The target is an ArsC/Spx/MgsR family protein from Lactococcus garvieae.

Target sequence: MMTIRVYYRGSCNSSRRALEWFEKYGLEIEEKSIRKLTREDLIHFLSLSDDGIPSVMKRESGSRASVQKALALFKTMTFNEAVQYLLSHTDLIRTPLVLEKNKHMIGYNEEEVQKFLPKAYRRQKSLR

Starting minibinder sequence: MIEELIELVKKDSRIDFKYVLSLLFRELRKIAEEYEGEDEDEKELFEEQEKLIEEFDKLFEALRAKKKQ

The two are predicted to dock like this:
Amino acid sequence: MMTIRVYYRGSCNSSRRALEWFEKYGLEIEEKSIRKLTREDLIHFLSLSDDGIPSVMKRESGSRASVQKALALFKTMTFNEAVQYLLSHTDLIRTPLVLEKNKHMIGYNEEEVQKFLPKAYRRQKSLR
Amino acid sequence: MIEELIELVKKDSRIDFKYVLSLLFRELRKIAEEYEGEDEDEKELFEEQEKLIEEFDKLFEALRAKKKQ
């Protein structure tokens, strides 16, 4: 059984919009606080991402200094060390993180989120 | 082979953290793409990716040692 996992942050409007979207379409999800991000899921997100570690990091101006500091530290770290740093500093990580097997979305995007609709549901909409 | 890449790290100044990291992600992605169809595979996906990460740690350590010089 493939479950859609949604990592969220309570203070994040994009996280709320994603959760509302999945509820609107009646899709079952596993909701998890970003603070409970597992090593397995983080590595999986990174492996699916075009830019690796930067892809999962916050891009807002208020976090720029702490993100740049972490990126500089990563240049002197093994991959394992960088992963542990991220798992210990989840406040640096973008939300929502949405994963269903090999379908992923980092941040909320109205166009990208459509890929999580079942194929039969998309075909049904097309026929109308 | 990781051993061959370790030797290249020692010789070629163009091989840096960014290059090795991009290589790791390319290989991690290949493993993830083979994990497409079936529900048995999540544990196997993680185990295979962990083995690769362990091997690449050797390359990152070689890069760290080279930069310290």

Every structure and every effect on binding here is a computed prediction, not a measurement.

## Step 1: Y35N, E61G, K67T

The binder's Y35 rests against target H44 and K101, with a backbone hydrogen bond to N102. Its E61 touches target T78, near the like-charged E81, while its K67 has no lasting partner. Would Y35N, E61G and K67T raise or lower binding?

Result: Lower it sharply, the prediction says. No reliable bound arrangement emerges, perhaps because the aromatic ring is gone, though the replacements cannot be separated. The starting design remains the incumbent, the best so far and the basis for each step until beaten.

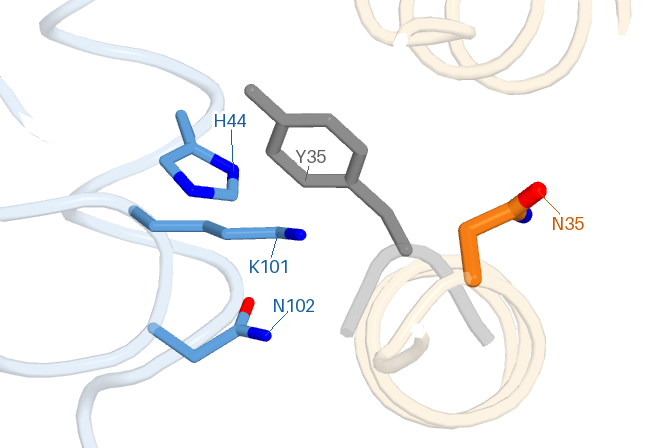
Y35N beside target H44, K101 and N102, with the old side chain gray, the new one orange and target residues blue. Throughout, dashed lines are the polar contacts of just the one model drawn; the discussion ignores those that don't recur across predictions.

## Step 2: F25L, E36D, Q49I

Binder F25 lies on target L46, G52 and F79; binder E36 grazes target K101 and N102; binder Q49 meets target I43. Do F25L, E36D and Q49I strengthen binding?

Result: No, predicted binding is far weaker, and the binder's placement becomes uncertain. Leucine may underfill the hydrophobic patch, but any of the three could be responsible.

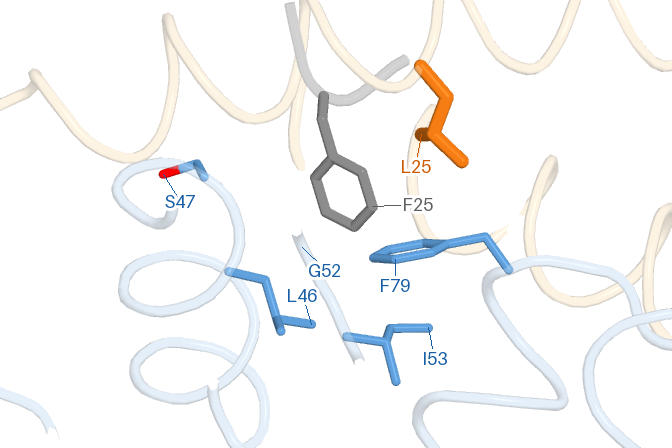
F25L, overlaid on the incumbent's pose, near target L46, G52 and F79.

## Step 3: F46W

Binder F46, in helix 3, leans on target R39 and E40. Does F46W disrupt association?

Result: No, modelled association is essentially unaffected, and the incumbent stays. Tryptophan keeps only the E40 contact, while binder R29 gains a hydrogen bond to the target's S47 backbone. Either ring seems to fit.

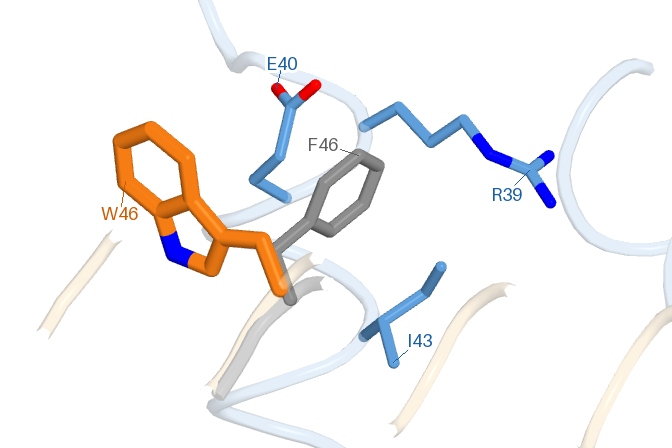
F46W beside target R39, E40 and I43.

## Step 4: F17T, Y35D, I53H

Binder F17 touches target K75, binder Y35 covers target H44 and K101, and binder I53 sits against target I43 and F79. Would F17T, Y35D and I53H disrupt binding?

Result: Yes, severe disruption is predicted, leaving no dependable complex. All three replacements make packing side chains more polar, which plausibly costs hydrophobic burial.

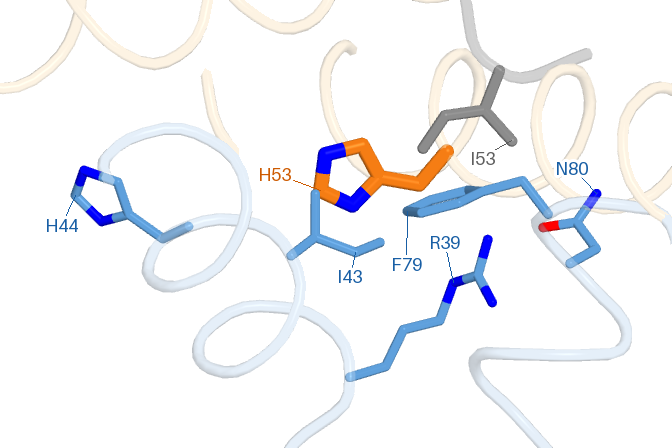
I53H, overlaid on the incumbent's pose, near target I43 and F79.

## Step 5: F17I, E38Q

Binder F17 meets target K75, and the binder's loop residue E38 makes a backbone hydrogen bond to target K101. Should F17I and E38Q raise or lower binding?

Result: Neither; predicted binding is about unchanged, and neither is kept. Isoleucine only brushes target F74, K75 and M77, and glutamine skims K101, while binder E36 gains a hydrogen bond to target N102. The old contacts appear dispensable.

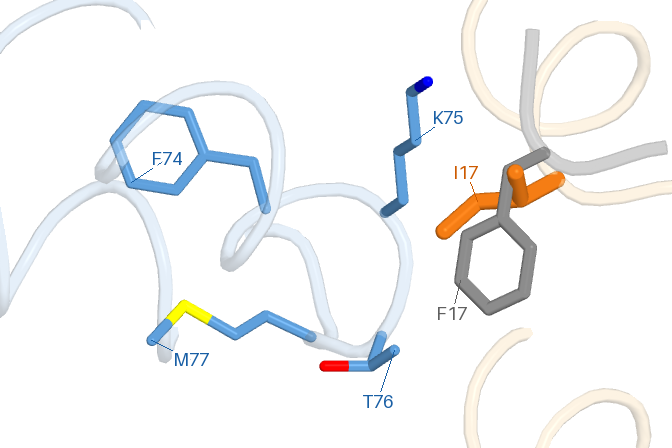
F17I beside target F74, K75 and M77.

## Step 6: F17V, L45S

Binder F17 and L45 touch target K75 and H44, respectively. Do F17V and L45S strengthen binding?

Result: No, computed binding is much weaker, with no trustworthy placement. Since position 17 tolerates isoleucine, suspicion falls on serine, which is small, polar and poor at forming helices, although valine may contribute.

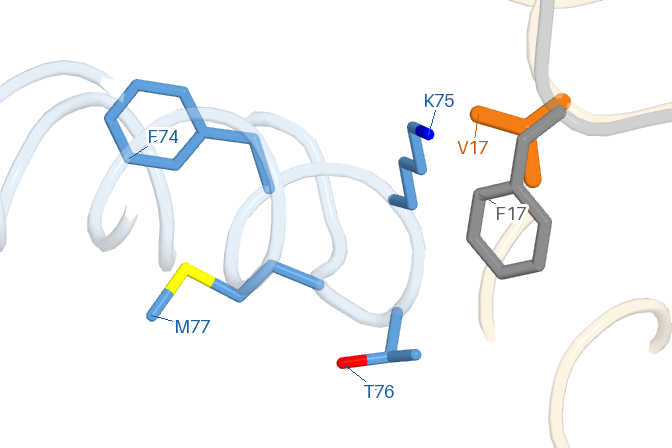
F17V beside target F74, K75 and M77.

## Step 7: I53Q

Binder I53 nestles against target I43 and F79. Does I53Q disrupt association?

Result: Yes, predicted association is badly disrupted, and the binder finds no convincing position. This lone replacement suggests that the patch needs a nonpolar partner, since these target side chains offer an amide no hydrogen bonds.

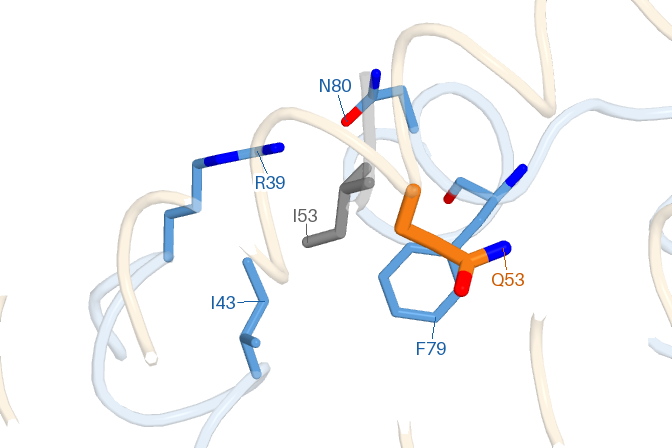
I53Q, overlaid on the incumbent's pose, near target I43 and F79.

## Step 8: R29K, Y35E, D57E

Binder R29 forms a salt bridge with target D50, and binder Y35 covers target H44 and K101. Binder D57 touches target T78 and hydrogen-bonds to N80. Would R29K, Y35E and D57E disrupt binding?

Result: Yes, a large loss is predicted, with no reliable contacts to inspect. Trading a ring for a carboxylate seems the harshest change, but the two charge-preserving replacements also alter reach and geometry.

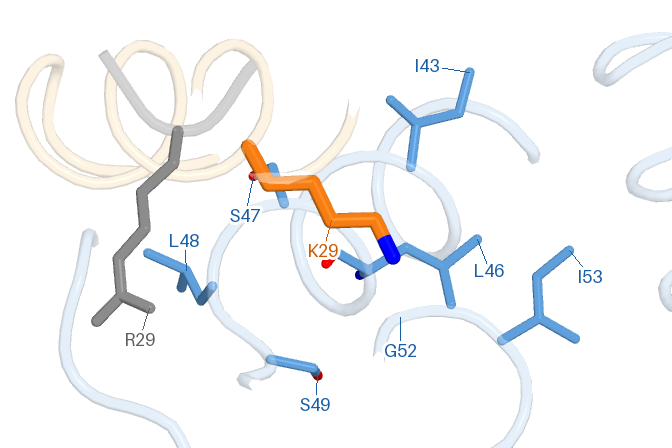
R29K, overlaid on the incumbent's pose, near target S47, L48 and S49.

## Step 9: R64S

Binder R64 hydrogen-bonds to the target's T76 backbone and pairs with its E81. Would R64S raise or lower binding?

Result: Lower it, by prediction, so arginine stays. Serine holds no lasting contact, presumably lacking both reach and charge, and binder Y35 loses its packing against target K101.

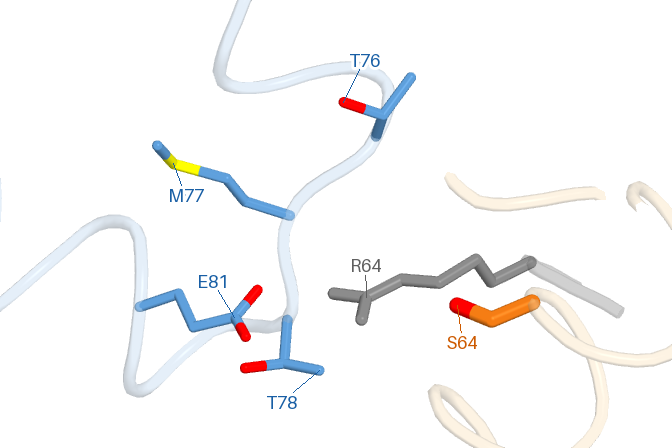
R64S beside target T76 and E81.

## Step 10: L45I, F60N

Binder L45 touches target H44, and binder F60 lies across target T78 and F79. Do L45I and F60N strengthen binding?

Result: No, modelled binding gets weaker. Isoleucine loses H44, while asparagine keeps T78, loses F79 and hydrogen-bonds to the target's M77 backbone. The binder shifts: its K18 engages target F74 and M77, but its F17, L24 and F25 lose packing. The new polar contacts apparently cannot repay the hydrophobic losses.

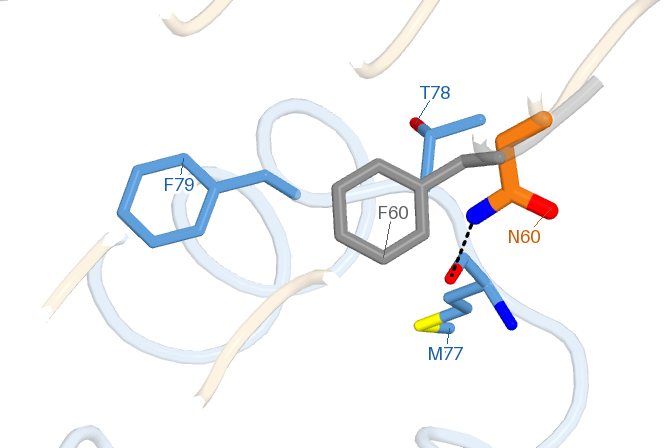
F60N beside target M77, T78 and F79.

## Step 11: I53D

Binder I53 faces target I43 and F79 from the middle of helix 3. Does I53D disrupt association?

Result: Yes, computed association suffers greatly, and no credible complex forms. As with glutamine, a polar group probably suits this patch poorly, and burying a charge is especially costly.

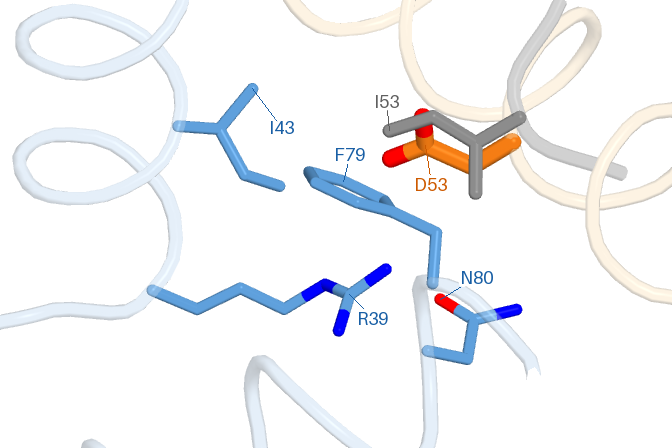
I53D, overlaid on the incumbent's pose, near target I43 and F79.

## Step 12: E36D

Binder E36 only grazes target K101 and N102. Would E36D disrupt binding?

Result: No, predicted binding looks undisturbed, and the incumbent stands. Aspartate just reaches N102, and binder Y35 slips off target K101. Position 36 seems peripheral enough to accept either acid.

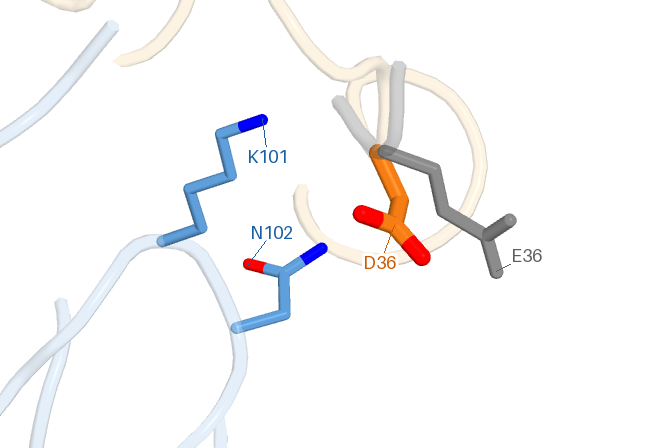
E36D beside target K101 and N102.

## Step 13: Y35F, D57L, R64P

Binder Y35 contacts target H44, K101 and N102; binder D57 meets target T78 and N80; binder R64 holds target T76 and E81. Should Y35F, D57L and R64P raise or lower binding?

Result: Lower it steeply, in the prediction, leaving the placement unresolved. Leucine cannot reproduce aspartate's hydrogen bonding, and proline removes a charge while probably distorting helix 3. Their separate costs are unknown.

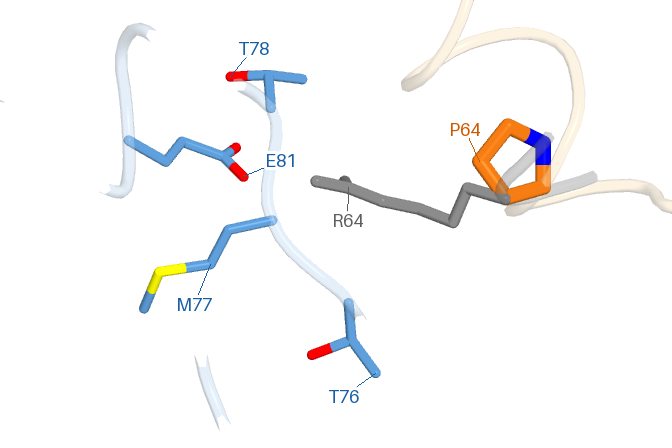
R64P, overlaid on the incumbent's pose, near target T76 and E81.

## Step 14: F17Y, E36D, Q49I

Binder F17 and Q49 rest on target K75 and I43, respectively, while binder E36 skims target K101 and N102. Do F17Y, E36D and Q49I strengthen binding?

Result: No, far weaker binding is expected, with no dependable arrangement. E36D is neutral alone, so the added hydroxyl at 17 or the lost amide at 49 is the likelier cause.

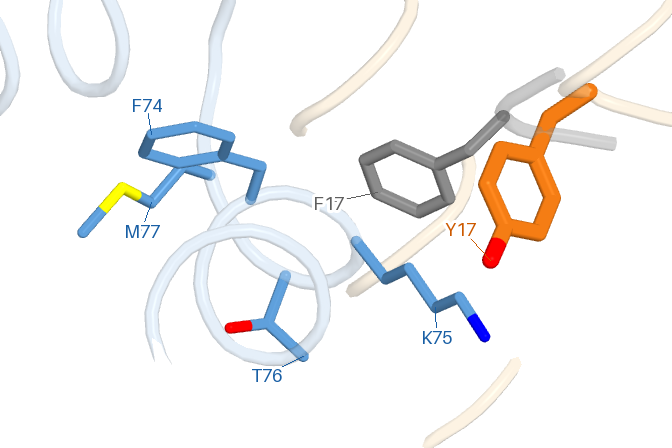
F17Y, overlaid on the incumbent's pose, near target F74 and K75.

## Step 15: F25L, E36D

Binder F25 spans target L46, G52 and F79, while binder E36 hardly reaches target K101 and N102. Do F25L and E36D disrupt association?

Result: Yes, modelled association is heavily disrupted, and the binder cannot be placed reliably. Given step 12, F25L is the probable culprit. A broad ring may cover the surface around a glycine as leucine cannot.

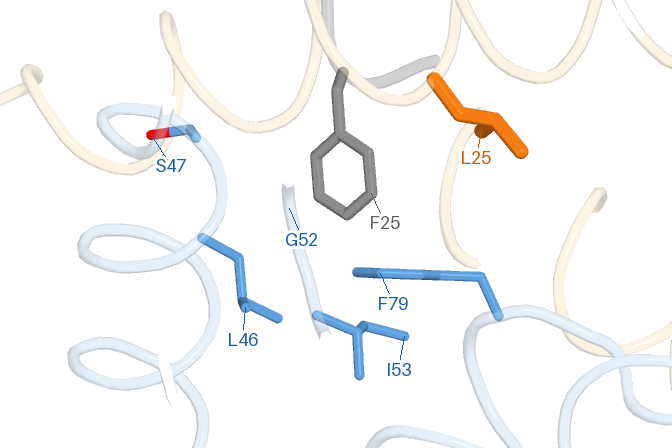
F25L, overlaid on the incumbent's pose, near target L46, G52 and F79.

## Step 16: F17Y, A32I

Binder F17 touches target K75, and binder A32 offers only a backbone hydrogen bond to target N102. Would F17Y and A32I disrupt binding?

Result: No, they enhance predicted binding, and both enter the incumbent. Tyrosine lies against target F74 and K75 and hydrogen-bonds to the F74 backbone. Isoleucine keeps alanine's bond and adds packing with target H44, S47, L48 and N102, although binder L45 loses H44. Either replacement could supply the gain, and Q49I now looks more suspect in step 14.

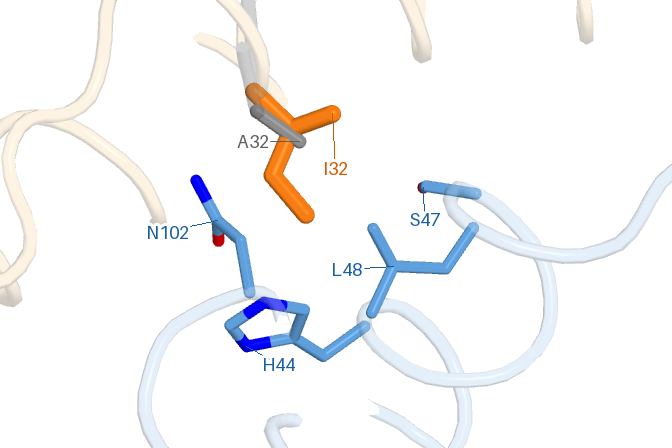
A32I beside target H44, S47, L48 and N102.

## Step 17: Y17F, F46L, I53V

Binder Y17 engages target F74 and K75; binder F46 meets target R39 and E40; binder I53 meets target I43 and F79. Would Y17F, F46L and I53V raise or lower binding?

Result: Lower it greatly, by computation, so none is kept. Phenylalanine loses the F74 hydrogen bond, leucine trades R39 for target H44, and valine retains its partners, while binder Q49 leaves target I43. Small losses may accumulate, but the contacts do not fully explain so large a drop.

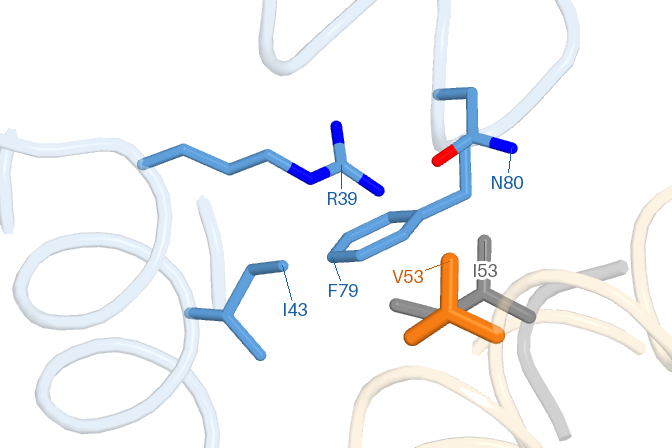
I53V beside target I43 and F79.

## Step 18: I32V

Binder I32 presses against target H44, S47, L48 and N102. Does I32V strengthen binding?

Result: Yes, stronger binding is predicted, and V32 joins the incumbent. Valine keeps the S47 and L48 packing and the backbone bond to N102. Binder D57 gains hydrogen bonds to the target's F79 and N80 backbone, while binder F46 leaves target R39. The smaller side chain may let the helices settle better.

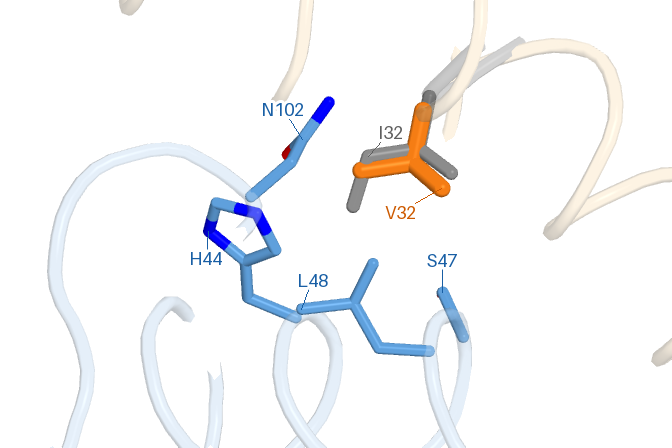
I32V beside target H44, S47, L48 and N102.

## Step 19: F46W, E48K, K68Q

Binder F46 now rests on target E40, while binder E48 and K68 have no lasting target partners. Do F46W, E48K and K68Q disrupt association?

Result: No, predicted association is promoted, and all three are kept. Tryptophan stays on E40, the other two remain unengaged, and binder E42 regains a salt bridge with target R5. F46W alone is neutral in step 3, and the contacts leave the source of this gain unclear.

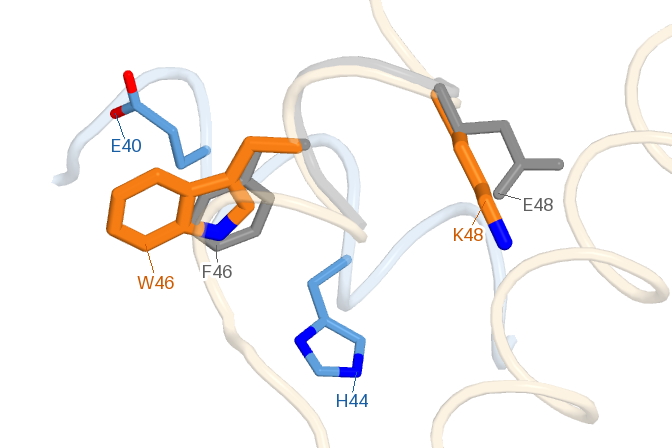
F46W and E48K with target E40 and H44.

## The resulting design

The overall best carries F17Y, A32V, F46W, E48K and K68Q. Its interface is confidently modelled, and it is predicted to bind far better than the start.

Final sequence: MIEELIELVKKDSRIDYKYVLSLLFRELRKIVEEYEGEDEDEKELWEKQEKLIEEFDKLFEALRAKKQQ

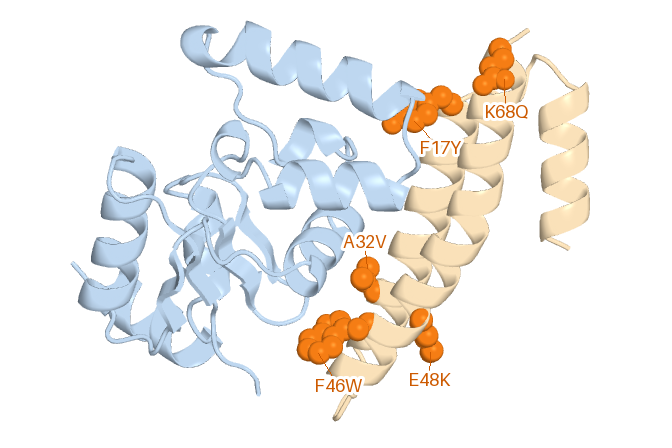
The final complex, with the target pale blue, the binder pale orange and side chains differing from the start as orange spheres.

## What does this target want?

The predictions favor a hydrophobic center over target I43, L46 and F79, supplied by binder L24, F25, I53 and F60. The evidence is clearest for an aromatic ring at 25 and a nonpolar side chain at 53. At binder position 32, valine suits target S47 and L48 better than isoleucine does. Tyrosine at 17 and 35, an aromatic at 46 and glutamine at 49 also look favorable, although that evidence comes mostly from combined replacements.

Around this center, the predictions favor keeping polar partners: binder R29 with target D50, binder D57 with target T78 through N80, and, most directly tested, binder R64 with target T76 and E81. They argue against shrinking binder F25, making binder I53 polar, shortening binder R64, or giving up hydrophobic packing for new hydrogen bonds.